# A nanobody against a Bacteroidota 3-hydroxyacyl-ACP dehydratase

The starting design was a 125-residue nanobody modelled against a 3-hydroxyacyl-ACP dehydratase from unclassified Bacteroidota.

Target sequence: MKLENLYKIEELPSAEGSSRLFEAIINPQSDIFKGHFPGAPVLPGVCTLYMLKDCLSLALNSDVTISEISQCKFTGMVDPVSEQRMEFQTEIKEESEKTGRVNATVKMGETGRVIMKFRGGYRIG

Starting nanobody: QVQLQESGGGTVQPGGSLKLSCSAAPERTFRNSVVGWFRQAPGQEREFVAGIALLIDITYYADSVKGRFTISRDNAMNAVYLQMNSVKAEDTAVYYCAAFDSYGELNDPRDYDYWGQGTQVTVSS

The two are predicted to dock like this:
């Protein structure tokens, strides 16, 4: 995994049936921040999307690929030195044995600030 | 300051193929970027064509080009390509490469930070 040292993800309890909740903790010492950007670290939006793929893989206990994007908006910058906890609220709808849809809202845990909105499709395998 | 450079435009017959390229000047990696192709026909607004989040190899396409165009990148993530197959008269436009690193909407040209000057593609019989 090219992003192993950037974050750790775990699923959190959720009371709603199709709703799944995840926490990611960012490692501000990750080598990604040396190049993005020197002296002013910022989490790339694509890393948040990669984390969502990992959340889906955990939820479905399978290797998941994002197969289609209807909407993906990175709505806020993440300074990994000051904010490290991210919450992934997902709604997962299976369409077949190997495919489905996902809606996700990603927020910073410290402030509740929304940093990504996603709507799209996934494929298992 | 980063400037994007497109190349590969030209005249092509309907049903033909053309490959566009995009890179940065000065040279830099797109690894942590979202790169998108947009196009603008005379008298029209710029419209999204295709995009790629290079780190995670996720691609996405406007409905009008799905199955005909393929976006890709080189192994070093220093260039992005748009393979245009089965071209139609409606594909005639100036094609722009654009990128953002941190936040924005994947298909909204207003959210892309870096732009090229454009390359003309003309589909004519």
């Amino acid at each position: 995994m090219k992003l192993e040292n950037l974050y750790k993800i775990e699923e959190l309890p959720s009371a709603e049936g199709s709703s799944r909740l995840f926490e990611a903790i960012i490692n501000p010492q990750s080598d990604i921040f040396k190049g993005h950007f020197p002296g002013a670290p910022v989490l790339p939006g694509v890393c948040t999307l990669y984390m969502l793929k990992d959340c889906l893989s955990l939820a479905l206990n399978s290797d998941v690929t994002i197969s289609e994007i209807s909407q993906c908006k990175f709505t806020g910058m993440v300074d990994p030195v000051s904010e490290q906890r991210m919450e992934f609220q997902t709604e997962i709808k299976e369409e077949s044995e190997k495919t489905g849809r996902v809606n996700a809202t990603v927020k910073m845990g410290e402030t509740g600030r929304v940093i990504m909105k996603f709507r799209g499709g996934y494929r298992i395998g | 300051q980063v400037q994007l450079q497109e190349s590969g435009g030209g005249t092509v017959q309907p049903g033909g193929s053309l490959k566009l390229s995009c890179s940065a000047a000065p040279e830099r990696t797109f690894r942590n970027s979202v790169v998108g192709w947009f196009r603008q026909a005379p008298g029209q607004e710029r419209e999204f064509v295709a995009g790629i989040a290079l780190l995670i190899d996720i691609t996405y396409y406007a409905d009008s080009v799905k199955g005909r165009f393929t976006i890709s990148r080189d192994n070093a993530m220093n260039a992005v390509y748009l393979q245009m197959n089965s071209v139609k008269a409606e594909d005639t436009a100036v094609y722009y490469c654009a990128a953002f690193d941190s936040y924005g909407e994947l298909n909204d040209p207003r959210d892309y930070d870096y732009w090229g000057q454009g390359t003309q593609v003309t589909v004519s019989s």

Residues are numbered sequentially along each chain, not by an antibody scheme. The nanobody's CDR3 loop lay along a target strand, with Gly104 and Leu106 forming backbone hydrogen bonds to target Phe74 and Cys72, respectively. In CDR2, Ala53, Leu55, Ile56, Ile58 and Tyr60 covered a hydrophobic target surface that included Val46, Leu49 and Tyr50 on a helix and Ile66 and Ile69 on a strand. Asn32 of CDR1 rested against the target's loop residues His36 and Pro44.

All structures and binding effects were computed, not measured, with a model scoring each interface. Every variant was made from the current lead, initially the starting design, and compared with it.

## 1. R31S/L106I

Binder Arg31 had no stable target contact, while Leu106 packed against target Ile69, Cys72 and Phe74. The pair of substitutions was predicted to weaken binding. Ile106 kept the hydrogen bond and packing with Cys72 but lost the other contacts, and Ser31 found no partner. Either substitution could have been responsible.

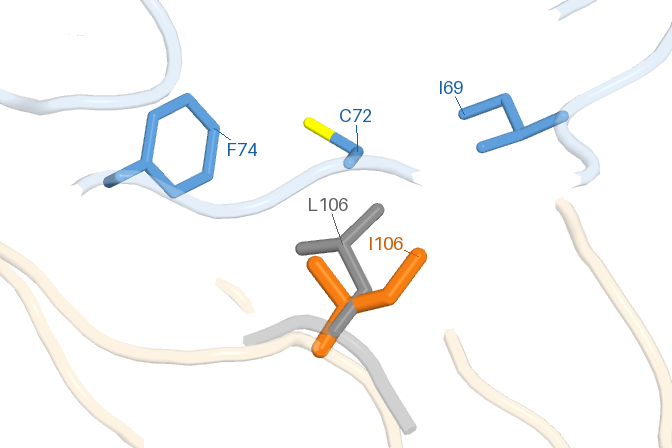
L106I is shown with the old side chain in gray, the new one in orange, and target Ile69, Cys72 and Phe74 in blue. Dashes in these pictures mark polar contacts in a single prediction; a bond that most other predictions lack is treated as absent in the text.

## 2. Y103P

Tyr103 of CDR3 lay against target Phe74 and Met77. With proline there, computed binding went down. Pro103 touched target Thr75 and Met77, and binder Asp101 lost its contacts with target His36 and Phe37. Proline's constrained backbone may have disturbed the neighboring part of the loop.

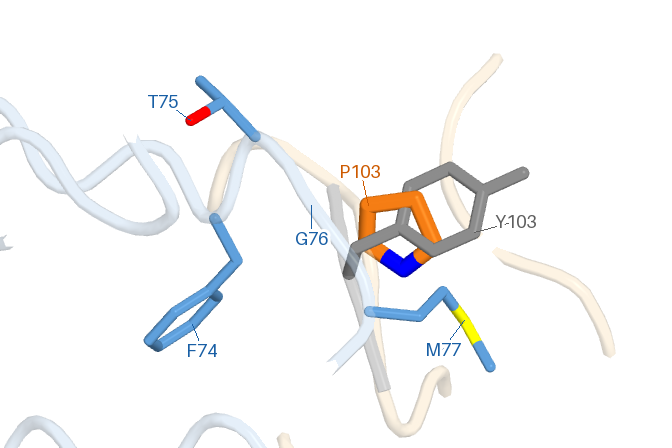
Y103P is shown beside target Phe74, Thr75, Gly76 and Met77.

## 3. R31Y

Tyrosine replaced Arg31, a CDR1 residue without a steady partner. The variant was inferior by the score, even though Tyr31 reached target Lys2 and binder Tyr103 gained a contact with target Gly76. The added contacts did not explain the decline.

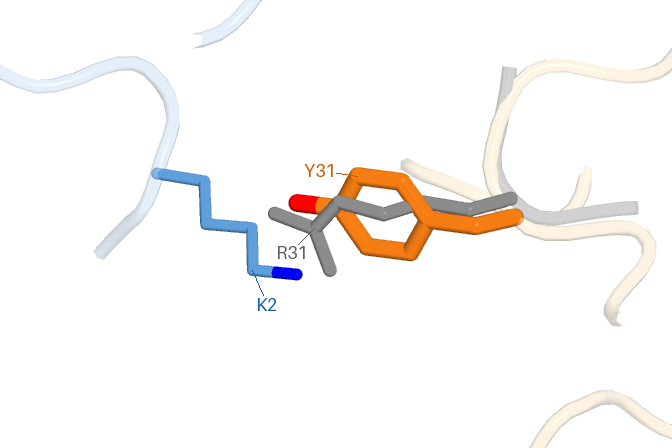
R31Y appears next to target Lys2.

## 4. E105H

Binder Glu105 packed against Lys73 on the target strand. Histidine here was predicted to be strongly deleterious. His105 still touched the lysine, so the likely loss was electrostatic: a mostly neutral imidazole cannot complement a positive charge as a carboxylate can.

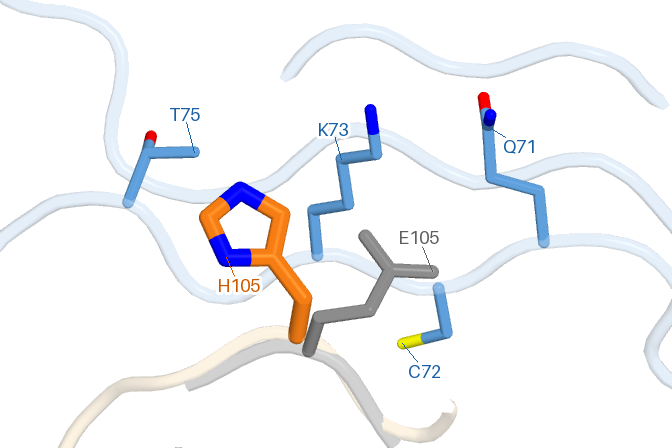
E105H is drawn with target Gln71, Cys72, Lys73 and Thr75.

## 5. S33K/D57N

Ser33 of CDR1 only grazed target Val46, and Asp57 of CDR2 had no lasting contact. Together the substitutions were predicted to be neutral, and they were not kept. Lys33 brushed target His36 and Val46, while Asn57 stayed free. Binder Tyr103 shifted from target Phe74 to Thr75 and Gly76, and binder Asn32 and Leu55 lost target His36 and Val46, respectively. These gains and losses may have balanced.

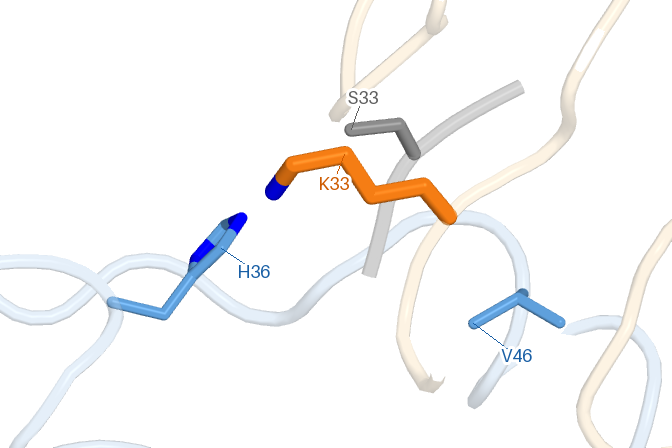
S33K is shown near target His36 and Val46.

## 6. D101R

Asp101 of CDR3 rested on the target's loop residues His36 and Phe37. Reversing its charge was predicted to be harmful. Arg101 held no stable contact, binder Leu106 lost target Ile69, and binder Tyr103 moved from target Phe74 to Thr75 and Gly76. The site probably suited a short, acidic side chain better.

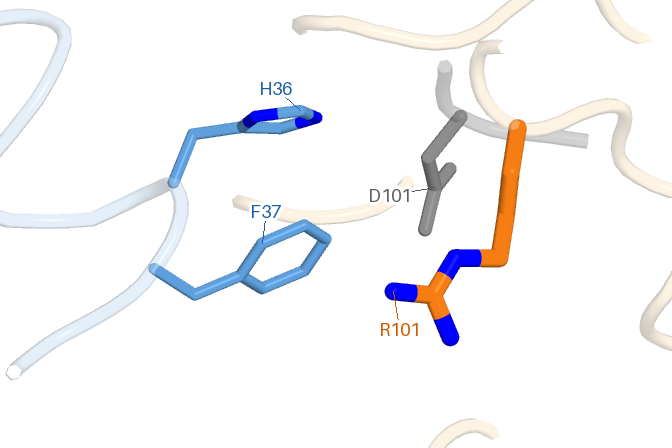
D101R appears with target His36 and Phe37.

## 7. R28F/L106I

Arg28 of CDR1 made no persistent contact, whereas binder Leu106 touched target Ile69, Cys72 and Phe74. Computed binding fell. Phe28 remained unengaged, Ile106 kept Ile69 and Cys72 but not Phe74, and binder Asp101 lost target Phe37. The effects of the two substitutions could not be separated.

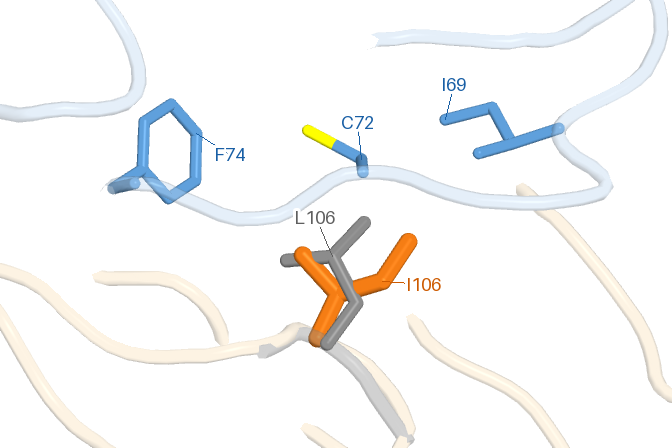
L106I is drawn against target Ile69, Cys72 and Phe74.

## 8. Y103F/G104P

Binder Tyr103 contacted target Phe74 and Met77, and its neighbor Gly104 was hydrogen-bonded to the Phe74 backbone. This variant was far inferior by the score, and the model could not place it reliably. Proline lacks an amide hydrogen and restricts backbone angles, so it may have disrupted the strand pairing, although it was not tested alone.

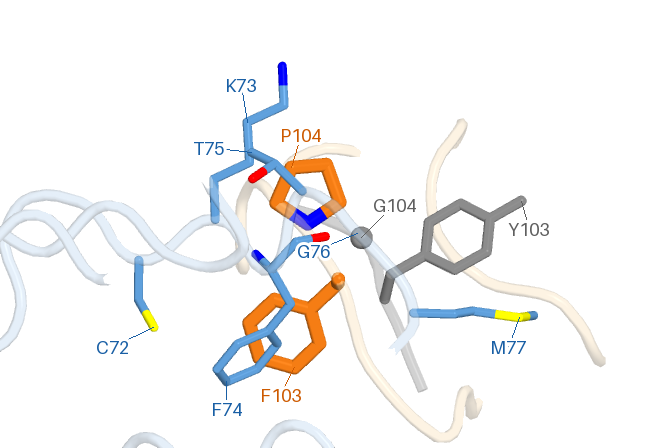
Y103F/G104P is laid onto the earlier design's pose, beside target Cys72 through Met77.

## 9. D101L/E105M

Hydrophobic residues replaced two CDR3 carboxylates: Asp101, which touched target His36 and Phe37, and Glu105, which touched target Lys73. The change was predicted to weaken binding greatly. No dependable binding mode emerged, leaving the loss of negative charge a plausible but unconfirmed cause.

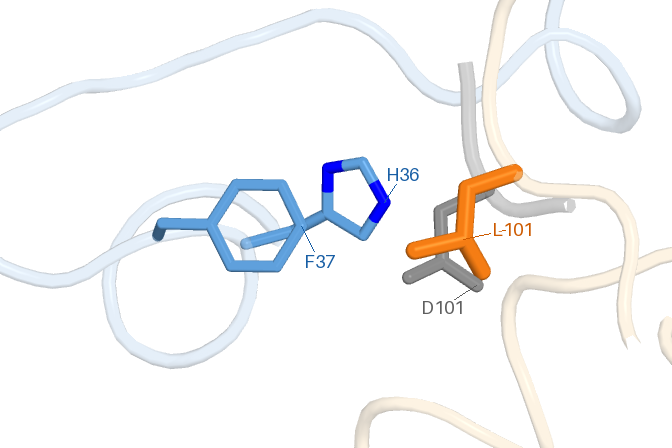
D101L is shown with target His36 and Phe37.

## 10. R31Q/E105Y

Binder Arg31 lacked a regular partner, while Glu105 lay against target Lys73. Computed binding dropped sharply when both were replaced, and the nanobody's placement became uncertain. The result was consistent with a preference for an acid beside Lys73, though R31Q may have contributed.

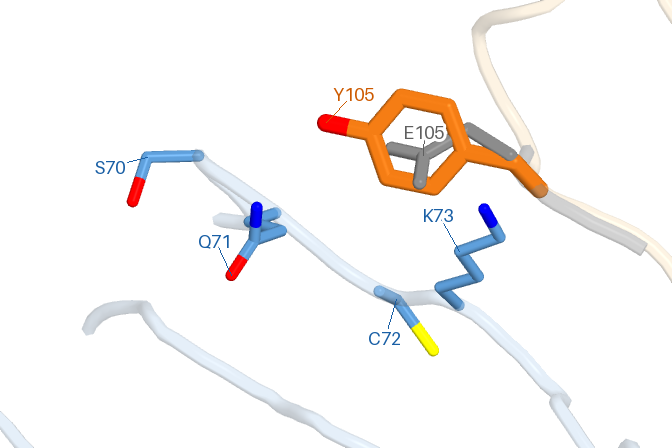
E105Y appears alongside target Ser70, Gln71, Cys72 and Lys73.

## 11. Y60N/Y103N

Asparagines replaced binder Tyr60, which covered target Ile69, and binder Tyr103, which met target Phe74 and Met77. The pair was predicted to be very harmful. Asn60 still touched Ile69, and Asn103 hydrogen-bonded to the target backbone at Gly76 and Met77, but binder Leu106 lost its packing against target Ile69 and Cys72. The new polar bonds apparently did not make up for the missing aromatic surface.

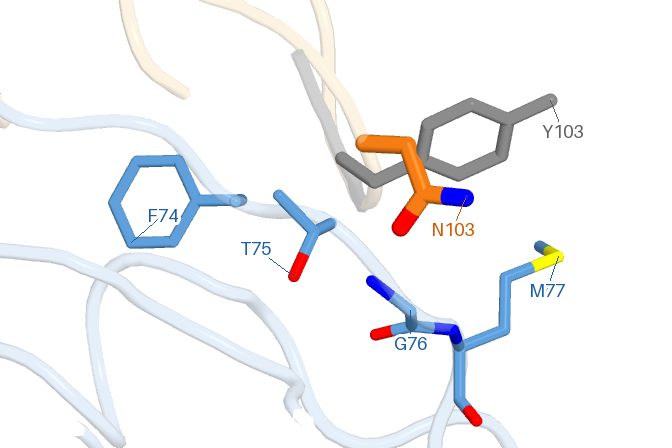
Y103N is drawn with target Phe74, Thr75, Gly76 and Met77.

## 12. L55D/Y103F

Leu55 of CDR2 sat against target Leu3 and Val46, and Tyr103 of CDR3 against target Phe74 and Met77. By the score, the variant was markedly inferior. Asp55 left its hydrophobic partners for target Met1, while binder Ile56 picked up Val46. Phe103 preserved the tyrosine's contacts and added target Thr75. Placing a charge on a nonpolar patch was therefore the likelier cause, though it was not isolated.

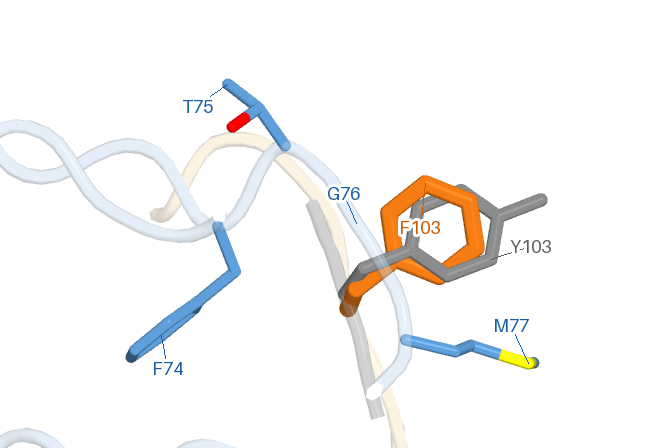
Y103F is shown among target Phe74, Thr75, Gly76 and Met77.

## 13. D101M/E105W

Binder Asp101 had adjoined target His36 and Phe37, and binder Glu105 target Lys73. Their replacement was predicted to be deleterious. Met101 made no steady contact, while Trp105 spread over target Cys72 and Lys73. Elsewhere, binder Leu55 gained target Met1 and binder Leu106 lost target Ile69. Packing by the large indole may have partly offset the removal of both acids.

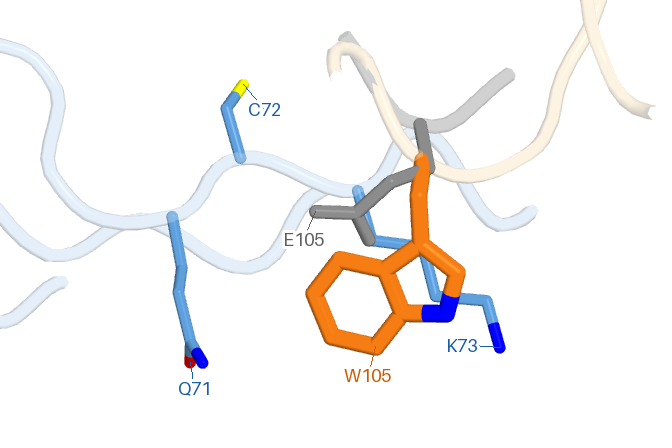
E105W appears beside target Gln71, Cys72 and Lys73.

## 14. L106I/N107D

In the current lead, still the starting design, Leu106 touched target Ile69, Cys72 and Phe74, and binder Asn107 had no stable contact. These substitutions were predicted to strengthen binding, and the variant became the current lead.

Ile106 retained Ile69 and Cys72, including the hydrogen bond, but lost Phe74, and Asp107 had no steady partner. Binder Ile56 gained target Lys53, binder Tyr103 traded Phe74 for target Thr75 and Gly76, and binder Asp101 lost target Phe37. Because L106I had appeared in two inferior variants, N107D may have supplied the benefit, perhaps through longer-range electrostatics. Those variants also removed CDR1 arginines, however, so the credit remained uncertain.

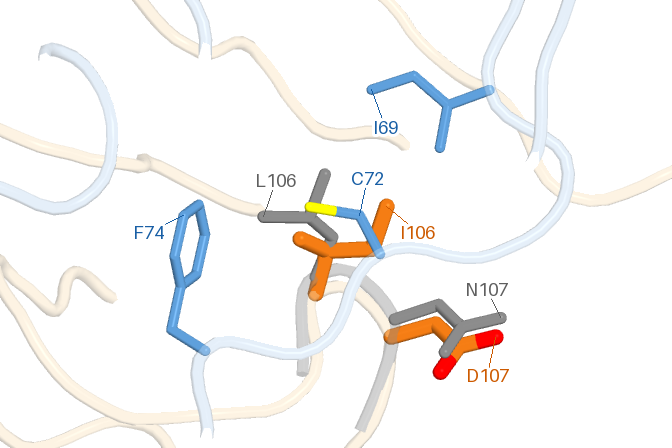
L106I/N107D is shown with target Ile69, Cys72 and Phe74.

## 15. S102G

In the current lead, Ser102 was hydrogen-bonded to the backbone of target Leu43. With glycine, computed binding went down steeply, and the substitution was discarded. No trustworthy pose was obtained. Losing the hydroxyl may have removed an anchor while making CDR3 more flexible.

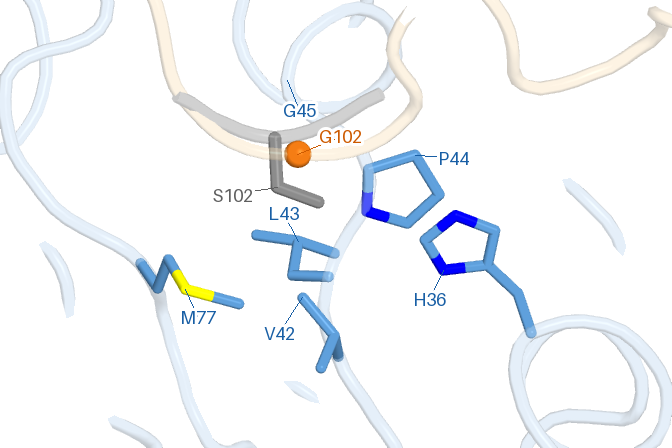
S102G is drawn with target His36, Val42 through Gly45, and Met77.

## 16. I58A

Ile58 of CDR2 packed against target Leu49, Ile66 and Ile69. Shortening it to alanine was predicted to be beneficial, and the substitution was kept. Ala58 gave up Leu49 but held both isoleucines. Binder Thr59 formed a backbone hydrogen bond with Ile69, binder Tyr60 reached target Ser70, and binder Ile56 moved from target Lys53 to Ile66. The smaller side chain probably let CDR2 settle close enough to pair with the target strand.

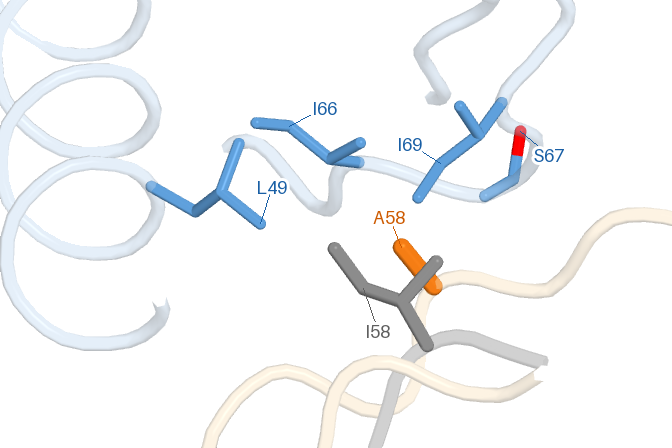
I58A appears with target Leu49, Ile66, Ser67 and Ile69.

## The resulting design

The best design overall carried I58A/L106I/N107D. It was far superior to the start by the score, and its interface was predicted with confidence.

Final nanobody: QVQLQESGGGTVQPGGSLKLSCSAAPERTFRNSVVGWFRQAPGQEREFVAGIALLIDATYYADSVKGRFTISRDNAMNAVYLQMNSVKAEDTAVYYCAAFDSYGEIDDPRDYDYWGQGTQVTVSS

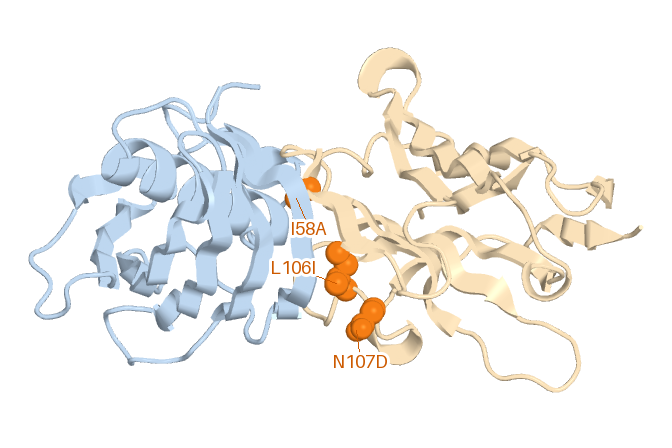
The whole final complex is shown with the target in pale blue, the binder in pale orange, and side chains that differ from the start as orange spheres.

## What the target wants from a binder

The predictions favored backbone pairing with the target's strand residues, joining binder Thr59, Gly104 and Ile106 to target Ile69, Phe74 and Cys72, respectively. In CDR2, they favored hydrophobic residues at 55 and 56 against the target helix, with a small one at 58. In CDR3, they preferred aspartate at 101 beside target His36, serine at 102, and glutamate at 105 beside target Lys73. The best design also kept tyrosines at 60 and 103, while its Ile106 and Asp107 were supported only as a pair.

The predictions disfavored proline at binder position 103, glycine at 102, and replacement of Asp101 or Glu105. Paired substitutions also cautioned against proline at 104 and a negative charge at 55. Every variant that removed a CDR1 arginine was inferior by the score, and extra contacts alone were no guarantee of better computed binding.